The target was LolB, an outer-membrane lipoprotein from Thiobacillus denitrificans. The site lay mostly across its beta strands, where hydrophobic side chains sit among charged ones, and extended onto an adjoining loop.

Target sequence: CATVAPPPQAAIPVPLADAWTLQGRLGVQTERESLSGQIRWQHGGGVDQVLLTSPLGQGVARIVRDPEGVSLELPGQPVRRATDVDTLTRDALGYELPVAGLAWWIQARPDPLREAAVALGDDGRPARIVQDGWTIDYLQYGADARPRKLVVSRAGLEIRLVADSWQSAP

The starting binder was a 118-residue nanobody: EVQLVESGGGLVQPGGSLTLSCAASGFTFSSYDMAWYRQAPGKKRELVAGIDTDGSTRYMDSVKGRFTISRDNAKNSVYLQMNSLRAEDTAVYYCAAYDDRDLALKYWGQGTLVTVSS

Predicted complex (target, then binder):
């Protein structure tokens, strides 16, 4: 084994945080249309608060998910409430936003309560997760070892996410 | 009109090599992240390799050490050098372009067939 390359250095593990704020950009392609915008996501204490804005910064939707359910508010409309965020976002926005799964996938983990397939990249970090009928491709990790660019897709829907900043909660 | 045109596919024996090329037009190539995907018969399309606008690369573990992605912004092209090919690498290979600034903009090529067979 004289010419064997040294073992690859262990990849820096993807950090996991119980609370965080993410600011980023979102692109959505459906069979009929393409949409772009920005996302501000505050996660912690069993609560997800997601603000979607247009590219010009105008509010498009505010989503709150907590243990009792999910609410969604569109400008000038009454708050809508449901138990399932995927159905609520599909009905109100025209596409599913899988907030429950994304809370794990944005940290390069599957939701631990359900089966998943994980394929690793050459750095030992996830390159693809398949869970709940979604495929998550990790196109880039940042210097902090957190996913920076990912694509979340299923038949007829592709969501591209770029995390522009990430802050663990103080 | 945006076009991505793959070339370089073909029939090759196990252990052989191929270079795939993807020529892009109709957009500002240097502002796009580029990737190669592949789809084997009866399987879902899967990421093979990616290269972003600053040249950072990422590979699936299954192709580690065998495939190399590169880009040439002057020629508006992305390449996939495939070495030590195996039967399981048989697939249609697709070039994809992701706009780094407007995330709703993504384009696919038509694909090029790679067959690894003795």
């Amino acid at each position: 084994c004289a010419t064997v390359a040294p073992p690859p250095q262990a990849a820096i593990p993807v950090p996991l945080a119980d609370a965080w704020t993410l600011q980023g950009r979102l692109g959505v392609q459906t069979e009929r249309e393409s949409l772009s915008g920005q996302i501000r996501w505050q996660h912690g204490g069993g609560v997800d608060q997601v603000l979607l804005t247009s590219p010009l910064g105008q509010g498009v939707a505010r989503i709150v998910r907590d243990p009792e359910g999910v609410s969604l508010e569109l400008p000038g409309q009454p708050v809508r409430r449901a138990t399932d965020v995927d159905t609520l976002t599909r009905d109100a926005l025209g596409y599913e936003l899988p907030v429950a799964g994304l809370a794990w996938w944005i940290q390069a983990r599957p939701d631990p309560l359900r089966e998943a397939a994980v394929a690793l990249g050459d750095d030992g970090r996830p390159a693809r997760i398949v869970q709940d009928g979604w495929t998550i491709d990790y196109l880039q990790y940042g210097a902090d070892a957190r996913p920076r660019k990912l694509v979340v897709s299923r038949a007829g829907l592709e969501i591209r996410l770029v995390a522009d900043s990430w802050q663990s909660a103080p | 009109e945006v076009q991505l045109v793959e070339s370089g596919g073909g029939l090759v024996q196990p252990g052989g090599s191929l270079t795939l090329s993807c020529a892009a037009s109709g957009f500002t190539f240097s502002s796009y992240d580029m990737a190669w995907y592949r789809q084997a018969p009866g399987k879902k399309r899967e990421l093979v390799a990616g290269i972003d606008t600053d040249g950072s690369t990422r590979y699936m573990d299954s192709v580690k050490g065998r495939f190399t992605i590169s880009r040439d912004n002057a020629k508006n092209s992305v390449y996939l050098q495939m070495n030590s090919l195996r039967a399981e690498d048989t697939a249609v290979y697709y070039c994809a372009a992701y706009d780094d600034r407007d995330l709703a903009l993504k384009y696919w090529g038509q694909g090029t067939l790679v067959t690894v067979s003795s």

Residues are numbered sequentially along each chain, without an antibody numbering scheme. Nothing was measured experimentally; all structures and binding effects are computational predictions. Each design was made from, and compared with, the best one so far, called the template.

The first design made the edit L103E in CDR3, where the leucine lay against target R25, L26, R160, L161 and V162. The predicted verdict was a large loss. The glutamate variant could not be placed on the target with confidence. Despite the nearby arginines, this spot probably presents a largely nonpolar surface, where burying a carboxylate would be costly.

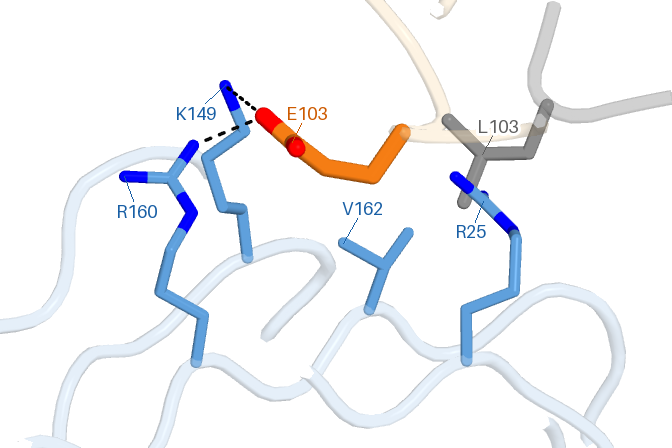
L103E is shown with target R25, K149, R160 and V162, with the old side chain gray, the new one orange and target residues blue. The close-ups each come from a single predicted structure, whose polar contacts are dashed; a bond that most other predictions lack is treated as absent in the text.

L103P replaced the same leucine, with its contacts around target R25 and R160. When introduced into this binder, it had essentially no effect on predicted binding, and it was not kept. Proline still touched target R25, L26 and R160 and added G27, but no longer reached L161 or V162. Together with the glutamate result, this suggested that nonpolar character mattered more here than leucine's exact shape.

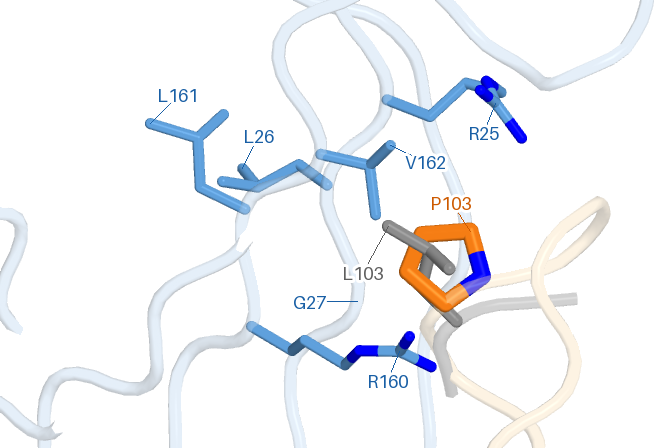
L103P is shown with target R25, L26, G27, R160, L161 and V162.

R58N changed a CDR2 arginine that formed a salt bridge with target D123, hydrogen-bonded to the backbone of R125, P126 and Y138, and rested against A127, L139 and Y141. The change hurt predicted binding badly. No reliable bound arrangement emerged. Asparagine can make hydrogen bonds, but it is uncharged and was probably too short to link the target's loop and strand as arginine had.

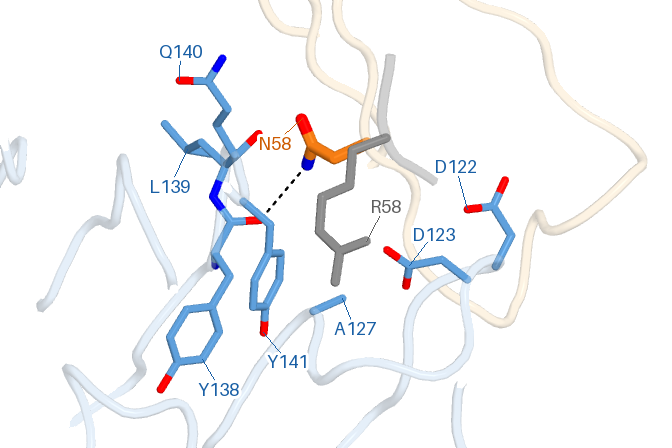
R58N is shown with target D122, D123, A127 and Y138 through Y141.

R58W put a large aromatic side chain in place of that arginine and its network around target D123 and Y138. It seemed to leave predicted affinity lower, though this was not certain. Tryptophan retained only the contact with target L139, and the binder shifted. Binder Y59 lost its hold on target D122, while new hydrogen bonds formed elsewhere, including one from binder D54 to target Q140. Bulk apparently could not stand in for arginine's charge and hydrogen bonding.

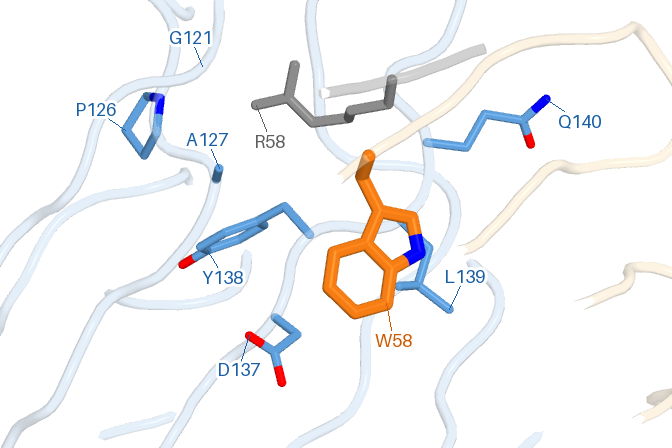
R58W is shown with target G121, P126, A127 and D137 through Q140.

D99Y altered a CDR3 aspartate whose backbone hydrogen-bonded to target R160. The computed verdict was a loss. Tyrosine only grazed that arginine. Farther away, binder Y59 let go of target D122, and binder L47 moved from target L139 to D137. Since the original bond came from the backbone, the aspartate may have helped indirectly, by supporting a CDR3 shape that seated the rest of the binder.

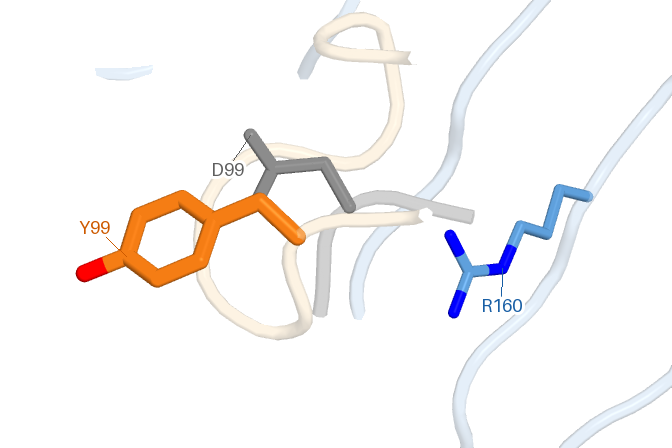
D99Y is shown with target R160.

D33W replaced the CDR1 aspartate that formed a salt bridge with target K149. Introduced into the template, it made no appreciable difference to modelled binding and was not retained. Tryptophan leaned on target L139, which binder L47 no longer touched, and binder D52 took up a salt bridge with target K149. These exchanges may have roughly cancelled out.

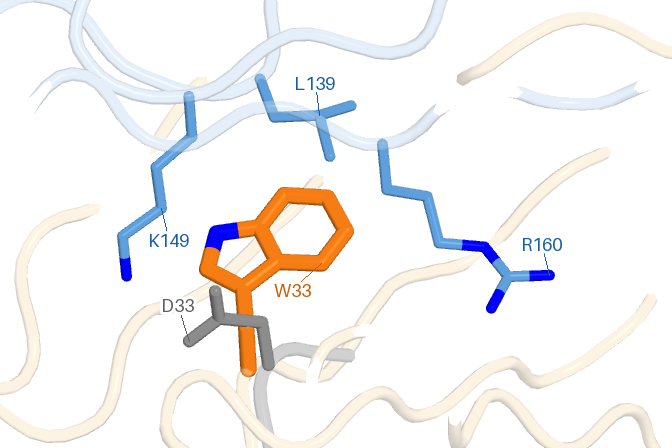
D33W is shown with target L139, K149 and R160.

A104Q lengthened a CDR3 residue that sat against target S34 and L35 and made a backbone hydrogen bond to Q29. The change was about neutral for predicted binding, so alanine stayed. Glutamine touched target S34 through S36 and hydrogen-bonded to S36, but the bond to Q29 was gone, as were those from binder R58 and K64 to the backbone of target R125 and D122, respectively. There seemed to be room for a larger side chain, with little net benefit from filling it.

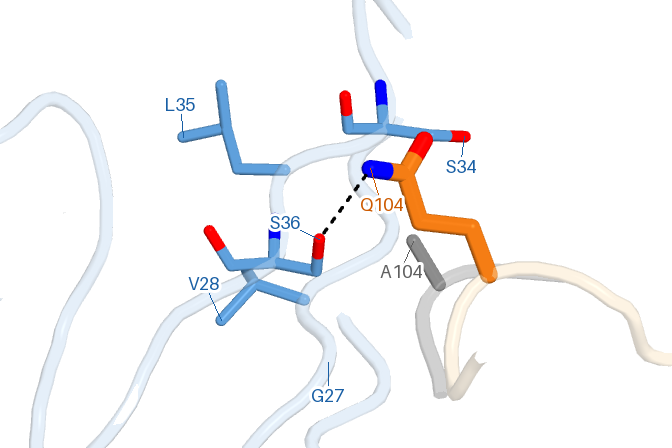
A104Q is shown with target G27, V28, S34, L35 and S36.

R58L returned to the CDR2 arginine that paired with target D123 and bonded to the nearby backbone. This edit left computed affinity lower. The leucine variant had no dependable placement on the target. With asparagine and tryptophan, it supported the inference that this position needed arginine's combination of reach, positive charge and hydrogen-bond donors. The starting binder remained the template.

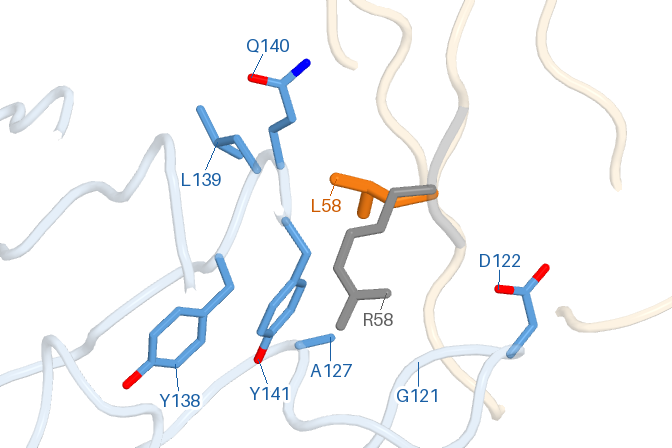
R58L is shown with target G121, D122, A127 and Y138 through Y141.

L105K changed a CDR3 leucine that only brushed target Q29 and R160. The predicted verdict was a gain, and this design became the template. Lysine itself made only marginal contact with target R160, while binder Y59 added a backbone hydrogen bond to target D122. These contacts did not readily explain the gain, although a side chain so little involved in packing may be better off polar.

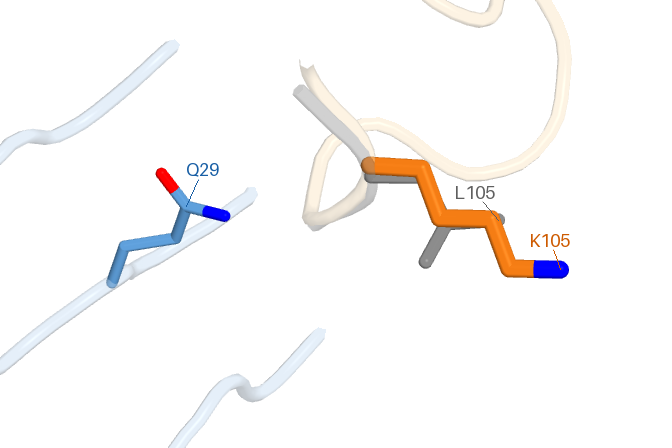
L105K is shown with target Q29.

Y98G, made on the template carrying L105K, removed a CDR3 aromatic ring that lay against target L139 and R160. In this binder it slightly improved predicted binding and was carried forward. Glycine scarcely reached target R160, but binder K106 now lay against that arginine and made a backbone hydrogen bond to target Q29. Removing the ring may have given CDR3 the space or flexibility to settle differently.

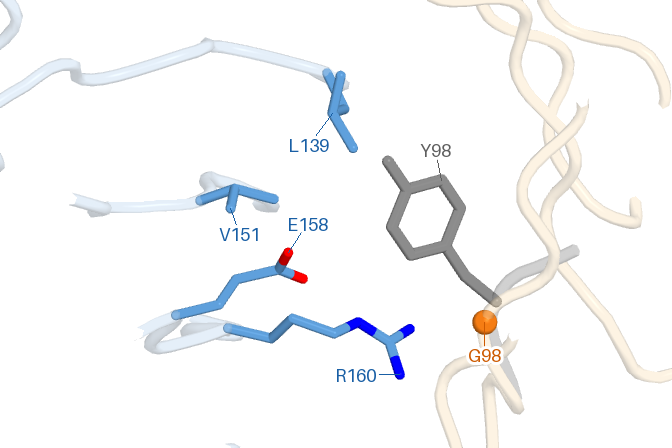
Y98G is shown with target L139, V151, E158 and R160.

K106S shortened that CDR3 lysine, which formed a salt bridge with target E158, lay against E158 and R160, and bonded through its backbone to Q29. The change was predicted to hurt binding severely and was dropped. The resulting complex was too uncertain for its contacts to be read. Serine could in principle keep a backbone bond, so the missing charge and long side chain were the likelier causes.

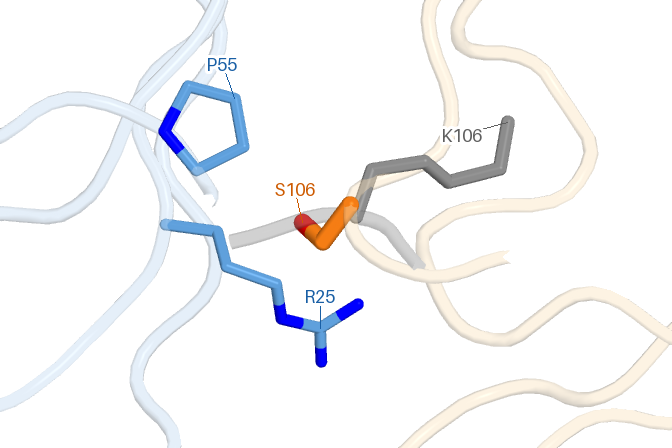
K106S is shown with target R25 and P55.

S31T added a methyl group to a CDR1 residue that had no consistent contact with the target. It left predicted affinity slightly higher and joined L105K and Y98G in the template. Threonine made no lasting contact either. Binder K106 kept its salt bridge with target E158 but stopped packing against it, and its charge now lay near that of target R160. None of this accounted for the small gain.

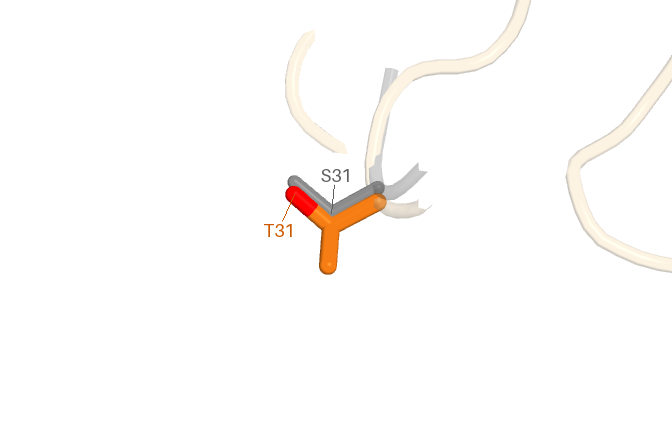
S31T is shown with no target residue close enough to be drawn.

K106S was then made on the template containing S31T. Here the lysine still paired with target E158, bonded to Q29 and touched R160, though with its positive charge close to the arginine's. The computed verdict was again a large loss. As before, no trustworthy binding mode was found. Any relief from charge repulsion was apparently small beside the cost of losing the salt bridge and packing.

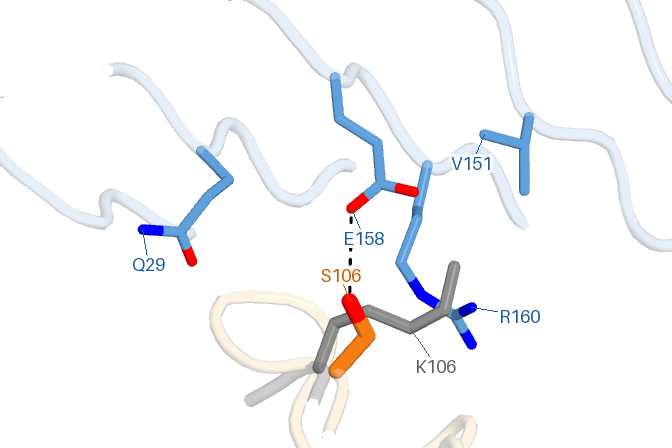
K106S is shown with target Q29, V151, E158 and R160.

R101Y replaced a CDR3 arginine whose backbone hydrogen-bonded to target R25. When introduced into the template, it greatly impaired modelled binding and was discarded. The binder's position on the target became uncertain. A backbone contact alone did not explain such sensitivity; the arginine may have supported the shape or charge balance of a loop rich in aspartates.

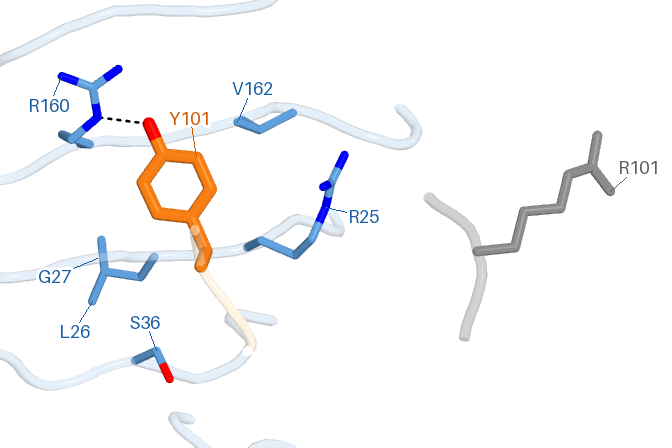
R101Y is shown with target R25, L26, G27, S36, R160 and V162.

The best design overall carried S31T, Y98G and L105K. It was predicted to bind far better than the starting nanobody, with moderate confidence in its modelled interface.

Final sequence: EVQLVESGGGLVQPGGSLTLSCAASGFTFSTYDMAWYRQAPGKKRELVAGIDTDGSTRYMDSVKGRFTISRDNAKNSVYLQMNSLRAEDTAVYYCAAGDDRDLAKKYWGQGTLVTVSS

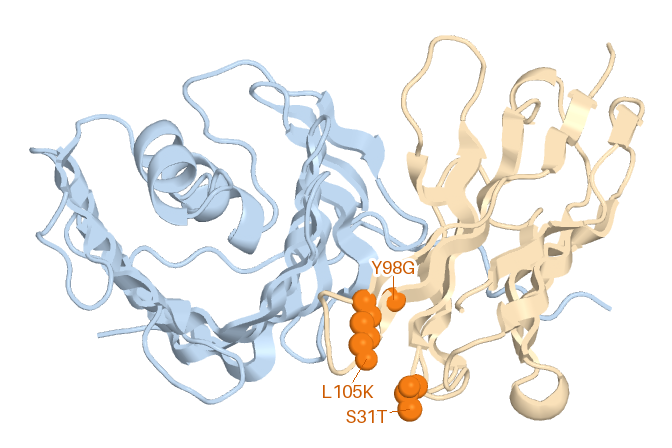
The whole final complex is shown with the target pale blue, the binder pale orange and the side chains that differ from the start as orange spheres.

The predictions favored a binder that held two parts of this site. On one side, binder R58 tied target D123 and the loop backbone to the strand around Y138, while binder Y59 and D61 made backbone bonds to target D122 and L120. On the other, CDR3 lay across the strands, bonding through its backbone to target R25, Q29 and R160. There the predictions favored a nonpolar residue at binder position 103, either leucine or proline, along with arginine at 101 and lysine at 106, the latter opposite target E158. Binder D33, D52 and D100 supplied acidic partners for target K149, although D33 could be exchanged for tryptophan in the starting binder at no evident cost.

Around these contacts, the predictions preferred lysine at binder position 105 and, slightly, glycine at 98 and threonine at 31, while larger side chains at 33 and 104 brought no net benefit. They argued against an acidic residue at 103, tyrosine at 99 or 101, shortening K106 to serine, and giving up the arginine at 58.